Target, a bacterial phosphotriesterase: MKIFNWEKNKTLYRYLKNGDLFCFKIADKLFGYGRIIAKNKLGATVGIFDLFTSSPVESFDYKNAGNYPILFKTVLDCHTLFESKLESDWRIIAQDPNYQDPTPSEITSINPAMGLAHNADFSIKQEIDEEDARQKILKSIELLETPNSHYHILSFLIRRKPEIFNLPIESFSEFGDFISDEFQKIHHRNLKA

Starting design, a 63-residue minibinder: MSKEYRKKLAKAIREELKKRGGYELKDFDVFALYDEESGEYLVIADFRSQLGVLVVFNVRVEQ

Backbone model:
């Protein structure tokens, strides 16, 4: 395993590898972590760890990174994300050349417009009924096969783990506390219409 | 946050949504994250009827 300094690491897309570990800034004094599971034509399938710290790379256990629970997997548009772009701070913090995806055949993204579902590296394609695809995505928006941005990741975190944010999140729907139950109600209402 | 301040924030968000394409606040799940360093809110507006469509911008509330 090769470990990198958070503050100085800049990684072009062509140098990203399956198994790379990363840290990213969510908000002031709030950092998240994840792994590049597999590169694909949209960028990469990543796993976002259920791990959040107030400083970058604080107490991160490189040796046992595979023991961190994955909160969700999603397709990330990472083509320029790790080049130290100004709007978000995403850094590769380690390369793990011995990494192997423990579930390489798991479906990790759904494209309802194409009627297809894919595994992490897009080597497996399953046909899926468009309405069934839509229902699955409404329950787990992270499954939507789009080149998700930093802001999509923030939206997923707000929905799944609102308690990690160290400053209040203001909401302008009926929901003063953004928890997945209220998000599910909104999606169900859209289904009725 | 005071009721009056929240109303000012909602107004700023509505105005920006209208500028960006005639969007209406009722069509989005909207979150605003305050950044103390800039004094602005990062607004993430998640379009309810078109999954994966976001409108993202910053707003500043006077006072």

The site includes a target strand running from E170 to F172, which pairs with the binder's first strand while the binder's helix covers F172. Beside it, the binder's sheet meets helical target residues Y151, H152, L154, I158 and R159. All structures and outcomes here are computed rather than measured, and real binding may differ.

Each round edits the template, meaning the best design so far. Residues numbered above 63 are the target's, and lower numbers are the binder's unless stated otherwise.

## Round 1

Would F31M, A32V, L42M and V56A tighten or loosen the grip on the target?

Result: Loosen it greatly, the prediction says. In the template, F31 lies against I158 and R159, A32 pairs with the backbone of E170, and L42 and V56 touch Y151. The variant has no reliable placement, so its contacts are unknown. Disturbing both hydrophobic patches at once may be the cause.

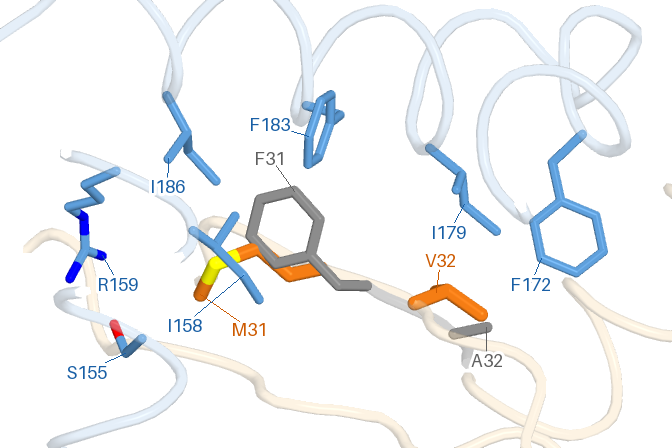
F31M and A32V near target I158, R159 and F172, with old side chains gray, new ones orange and target residues blue. Dashes in these pictures mark polar contacts in a single prediction; the text counts only contacts that most of the models share.

## Round 2

Do R6I, L25I, D29V and G52N make a better or a worse binder?

Result: A far worse predicted binder. On the helix, R6 forms a salt bridge with E170, hydrogen-bonds to the S171 backbone and leans on F172; isoleucine does none of this. The binder shifts, and positions 25 and 29 lose their faint contacts. Loop residue N52 hydrogen-bonds to N148 and H152, apparently too little compensation.

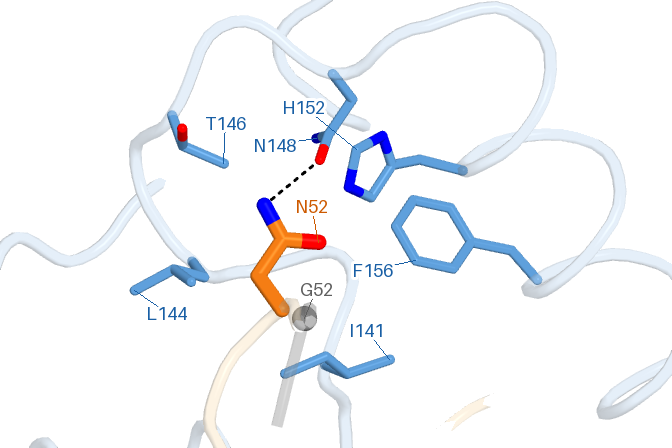
G52N near target L144, T146, N148 and H152.

## Round 3

How do I13K and G52R alter the interaction with the target?

Result: The modelled interaction is greatly diminished. Helix residue I13 rests on F172, and the G52 backbone hydrogen-bonds to H152. The edited binder cannot be placed with confidence. A charged lysine is probably a poor substitute in the nonpolar cover over F172, though the bulky arginine may also contribute.

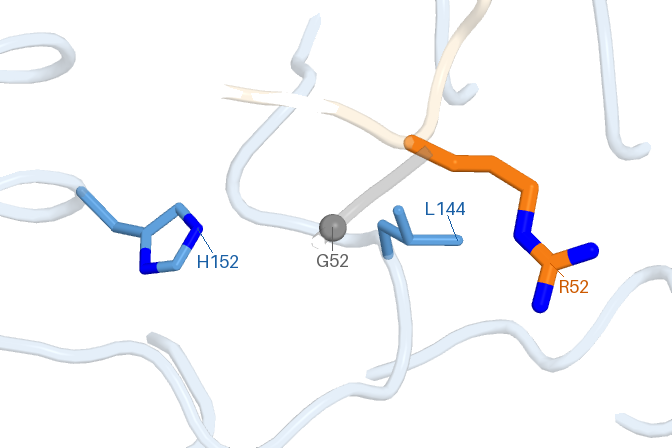
G52R beside target L144 and H152.

## Round 4

Would M1I, R6A, F31L and L51V strengthen or weaken the binder's hold?

Result: Weaken it sharply, as computed. All four original residues touch the target: M1 and R6 at E170, F31 at I158 and R159, and L51 at I137 and I141. No dependable complex emerges. Alanine cannot form the salt bridge and leucine lacks the broad aromatic face, so either loss could matter.

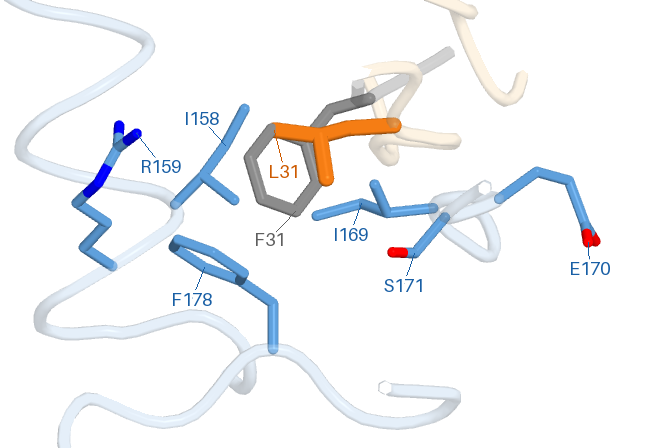
F31L among target I158, R159, S171 and F178.

## Round 5

Is the binder better or worse with A10N, D29K, F31L and L33E?

Result: Much worse, by prediction. A10 sits against F172, and L33, on the first strand, nestles among I158, F165 and I169. The variant's position is uncertain, but burying an amide and a negative charge at these oily spots is likely to be costly.

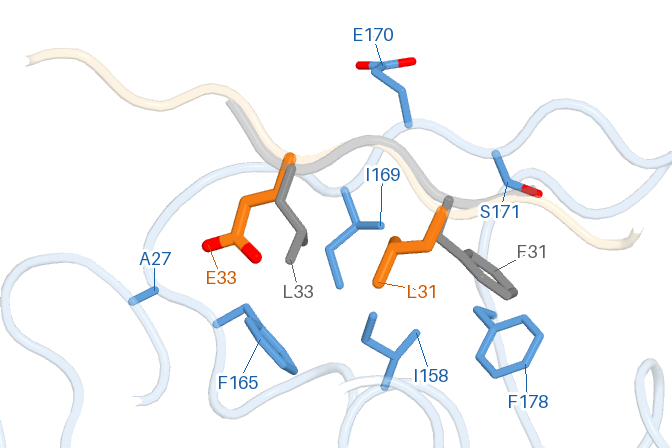
F31L and L33E near target I158, F165 and I169.

## Round 6

What do L25M and D46Q do to the interaction?

Result: The predicted interaction is enhanced, and both edits enter the template. Loop residue L25 only grazes F172, whereas the longer, flexible methionine settles against it. On the second strand, Q46 replaces a salt bridge to R159 with a hydrogen bond, and elsewhere L51 leaves I137. Fuller coverage of F172 may explain the gain, but neither edit is tested alone.

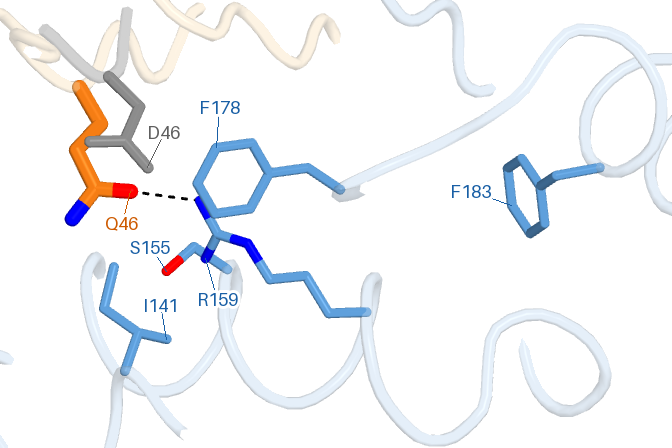
D46Q near target I141, S155 and R159.

## Round 7

Would V30A and L42I tighten or loosen the grip?

Result: Loosen it markedly in the model. A30 keeps valine's backbone pairing and contact with F172, but I42, on the second strand, loses Y151 and merely brushes target I26. The binder moves, gaining contacts around H152 and S155 while A10 and M25 part from F172. The original side-chain shapes may help seat it across both patches.

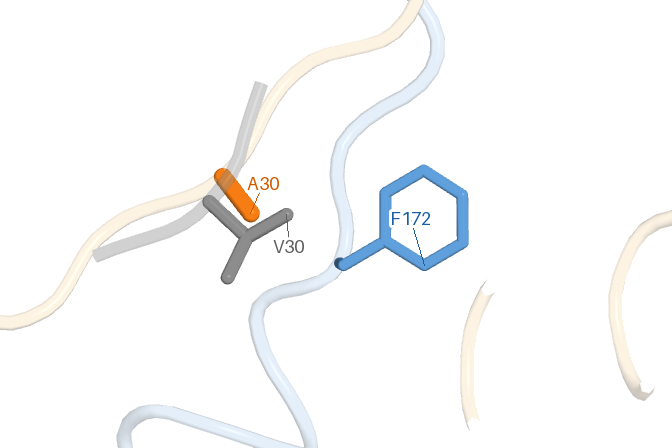
V30A beside target F172.

## Round 8

Can you judge whether F31T and A32H give a better or a worse binder?

Result: A far worse one is predicted, with no trustworthy placement. The template's F31 spans S155, I158, R159, S171 and I179, a surface that small, polar threonine is unlikely to cover. Histidine may also crowd the spot where A32 pairs with E170.

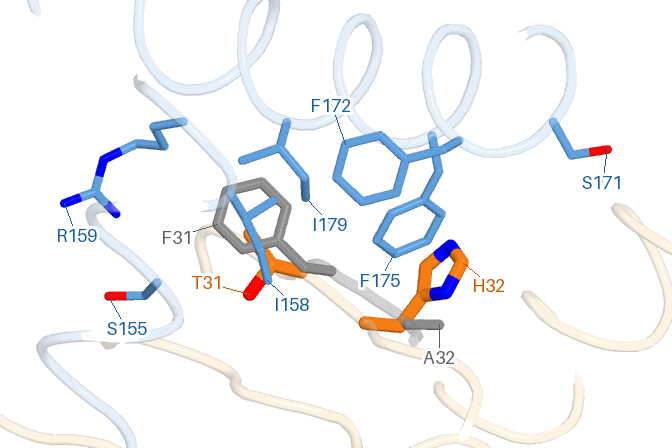
F31T and A32H near target I158, R159, S171 and F172.

## Round 9

How do K7E, A10E, V53K and V59L affect the interaction?

Result: It is expected to be much weaker. Of the original residues, only A10 makes steady contact, against F172, and the variant yields no reliable complex. A larger, charged glutamate beside that ring is a plausible cause, although the other edits could affect the binder's own fold.

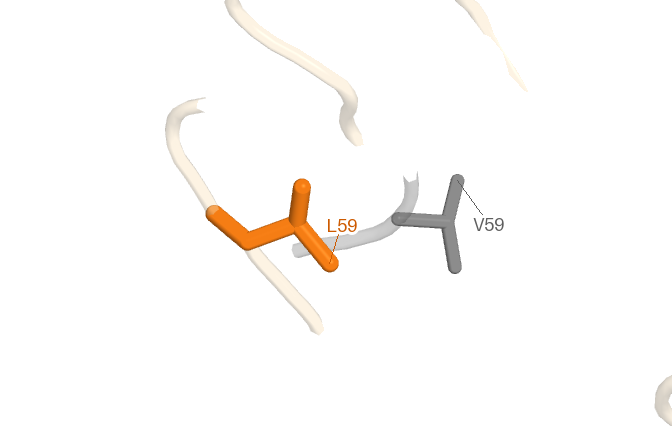
V59L, with no target residue close enough to be drawn.

## Round 10

Would A32M and G52R make the grip tighter or looser?

Result: Far looser, by prediction. R52 retains glycine's backbone hydrogen bond to H152. M32 touches F172 but gives up alanine's backbone pairing with E170, and as the binder shifts, L9 leaves E170 and V30 stops packing against F172. This suggests there is little room for a long side chain at position 32.

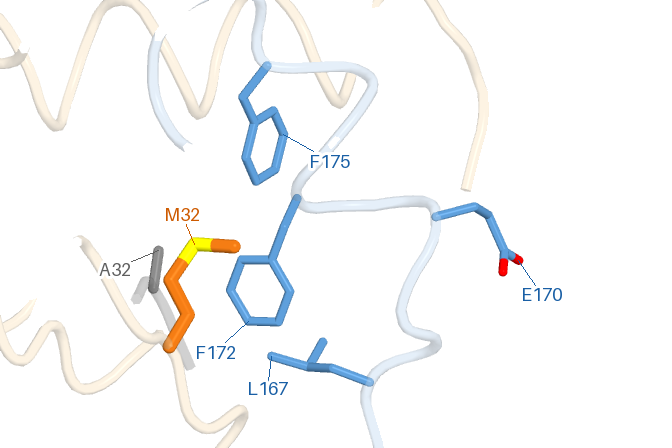
A32M near target L167, E170 and F172.

## Round 11

Do F31W, L33M, G52Q and L54Y improve or worsen the binder?

Result: They worsen its predicted binding greatly. W31 still meets I158 and R159, M33 trades I158 for F165, Q52 keeps the backbone bond to H152, and Y54 stays on Y151 and H152. L42 does lose Y151, but such modest changes do not explain so large a drop.

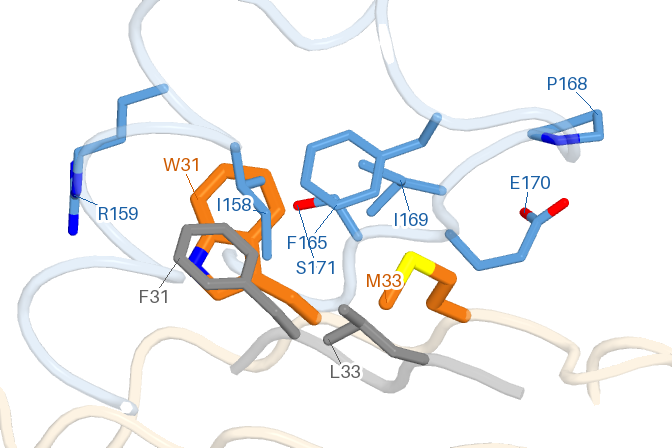
F31W and L33M among target I158, R159, F165 and I169.

## Round 12

How does the interaction change with D29E, F31Y, A32V and L54I?

Result: It is strongly diminished in the model. E29 loses aspartate's hydrogen bond to S173, Y31 loses S171 and I179, and V32 touches F172 instead of pairing with E170. I54 keeps leucine's partners, while L9 leaves E170 and Q46 no longer bonds to R159. The first strand appears less well seated, though no single edit can be blamed.

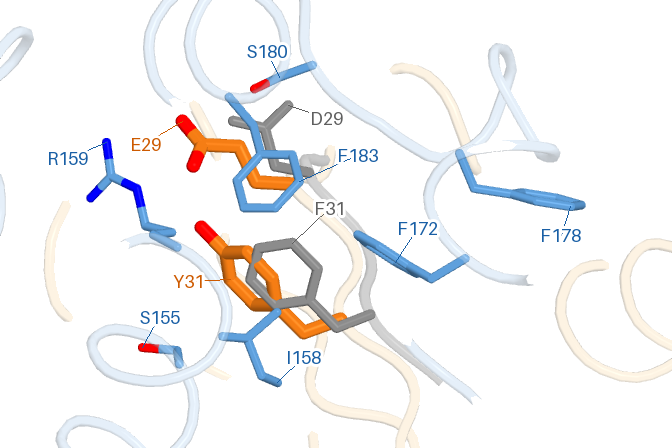
F31Y and D29E near target S155, I158, R159 and F178.

## Round 13

Would R6K, Y34V, Q46R and R48K tighten or loosen the hold?

Result: Loosen it severely, as modelled. K6 keeps a positive charge but loses the E170 salt bridge and the S171 hydrogen bond, perhaps because it lacks arginine's reach and forked tip. R46 touches I141 but brings its charge close to R159, where repulsion is likely. V34 preserves tyrosine's backbone pairing with P168, and position 48 remains marginal.

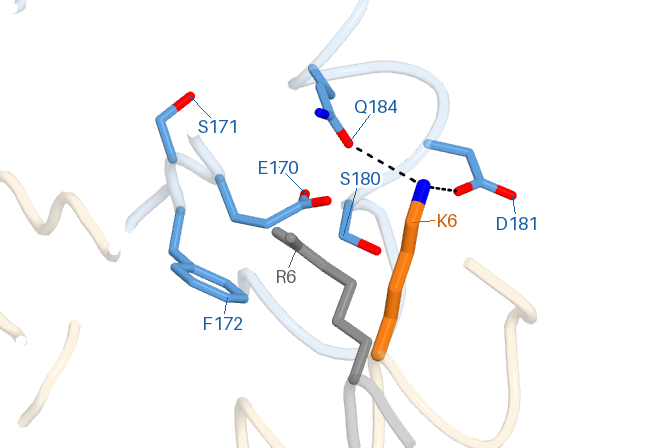
R6K near target E170, S171 and F172.

## Round 14

Do A32V and Y34F turn the template into a better or a worse binder?

Result: A much worse binder, according to the prediction. A32 and Y34 form backbone hydrogen bonds with E170 and P168 respectively; their replacements lose these and only skim the target. Branched valine may hold the strands apart, though the missing tyrosine hydroxyl cannot be ruled out.

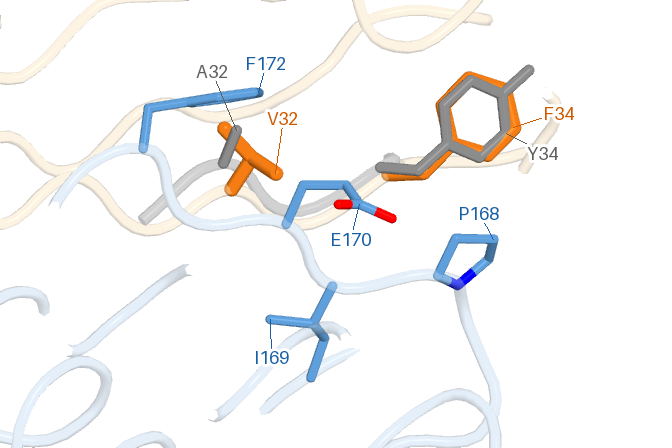
A32V and Y34F beside target P168, I169, E170 and F172.

## Round 15

What effect do M25S and L42F have on the interaction?

Result: The computed interaction is greatly reduced. Short, polar serine loses methionine's contact with F172. F42 still meets Y151, but the binder sits differently, with L51 now reaching L144. Uncovering F172 and adding bulk beside Y151 could each contribute.

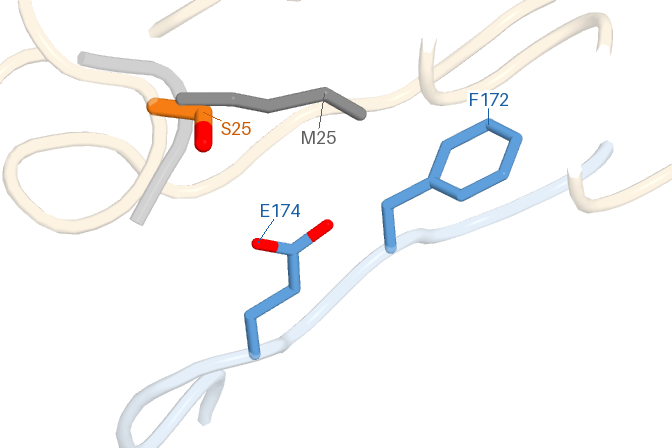
M25S near target F172 and E174.

## Round 16

Would K26N, D29E, L33Y and Q46D tighten or loosen the grip?

Result: Tighten it, the prediction says, and all four edits join the template. E29 exchanges a hydrogen bond to S173 for a salt bridge with R159, and the restored D46 bridges to that same arginine. Where L33 touches I158 and I169, Y33 lies against target A27, F165 and L167 and hydrogen-bonds to the backbone of N166 and L167. Binder E37 also gains a salt bridge with target K25, while I44 loses Y151 and position 26 stays out of contact.

Paired acids plausibly suit R159, and tyrosine suits a nonpolar patch edged by backbone groups. The credit cannot be divided, however, and E29 makes no such bridge in round 12, so its role seems to depend on its neighbors.

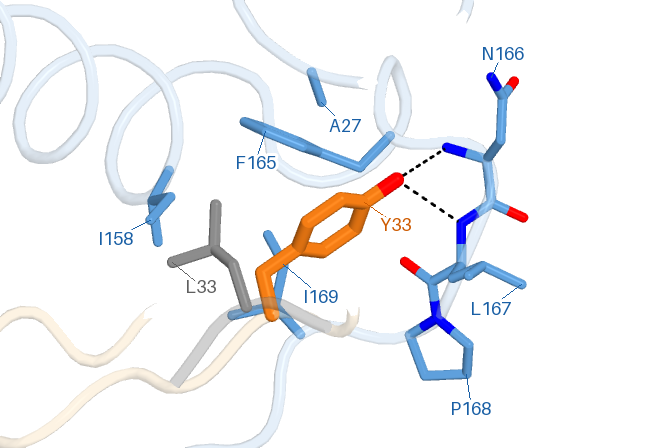
L33Y among target A27, F165, N166 and L167.

## Round 17

Is the binder better or worse after Y23E and V59L?

Result: Far worse, as predicted. Neither loop position 23 nor third-strand position 59 holds a steady target contact before or after, so direct contacts do not explain it. M25 loses F172, which hints that the edits disturb the binder's own structure around that loop.

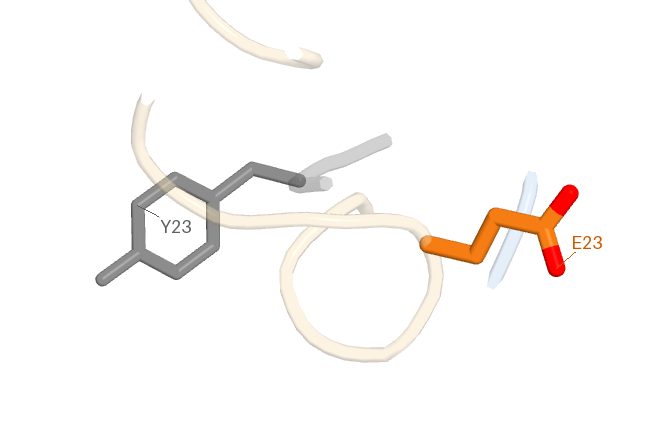
Y23E, with no target residue near enough to be shown.

## Round 18

How do L9E, E37G, L42M and L54S alter the interaction?

Result: It is predicted to be greatly diminished. In the template, L9 rests on E170 and F172, E37 bridges to target K25, and L42 and L54 touch Y151. The variant cannot be placed reliably. An acid beside E170, a removed salt bridge and less hydrophobic cover for Y151 are all possible causes.

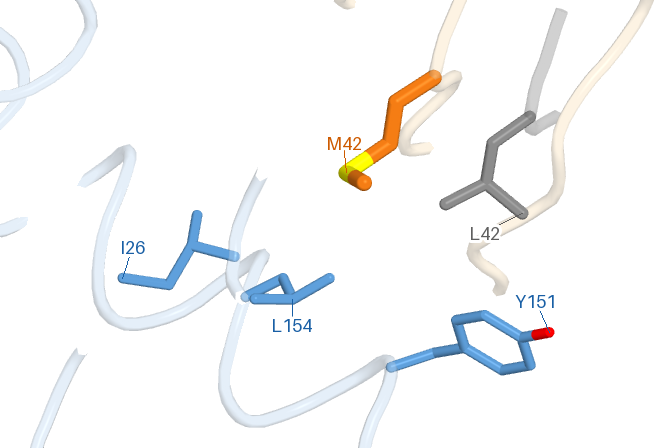
L42M near target I26, Y151 and L154.

## What the target wants

The best design comes from round 16 and is predicted to bind far better than the start. It carries L25M, K26N, D29E and L33Y, with position 46 back at aspartate.

Its sequence: MSKEYRKKLAKAIREELKKRGGYEMNDFEVFAYYDEESGEYLVIADFRSQLGVLVVFNVRVEQ

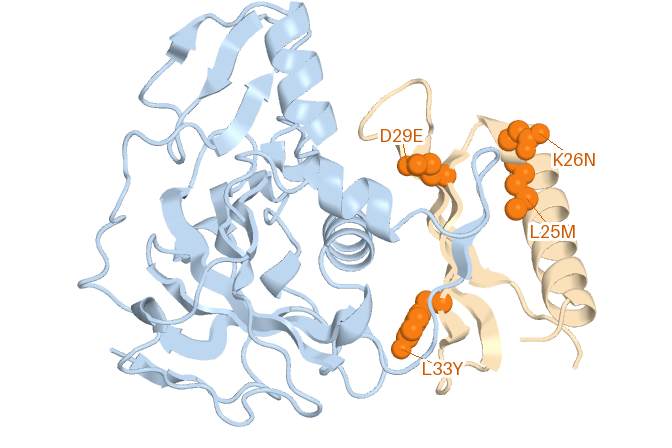
The whole final complex, with the target pale blue, the binder pale orange and side chains that differ from the start as orange spheres.

The predictions favor a binder strand paired with the target's E170 to F172 segment through the backbones of V30 and A32. Position 32 appears to need a small side chain, since every variant with a larger one fares far worse. Around F172, they favor a nonpolar enclosure of L9, A10, I13, M25 and V30, with arginine at position 6 securing E170 and S171.

On the helical part of the site, they favor phenylalanine at 31 against I158 and R159, and aliphatic L42, I44, L54 and V56 over Y151, H152 and L154, with glycine kept at 52. The best design offers R159 acids at 29 and 46, although glutamine is also tolerated at 46. Tyrosine at 33 supplies both packing and hydrogen bonds at the F165 to L167 loop.

The predictions disfavor charged or polar replacements in the enclosure around F172, a positive charge facing R159, and substitutes for R6 or F31, even similar ones. Positions away from the interface are not automatically safe to change. Because every round combines edits, these preferences remain inferences about individual residues.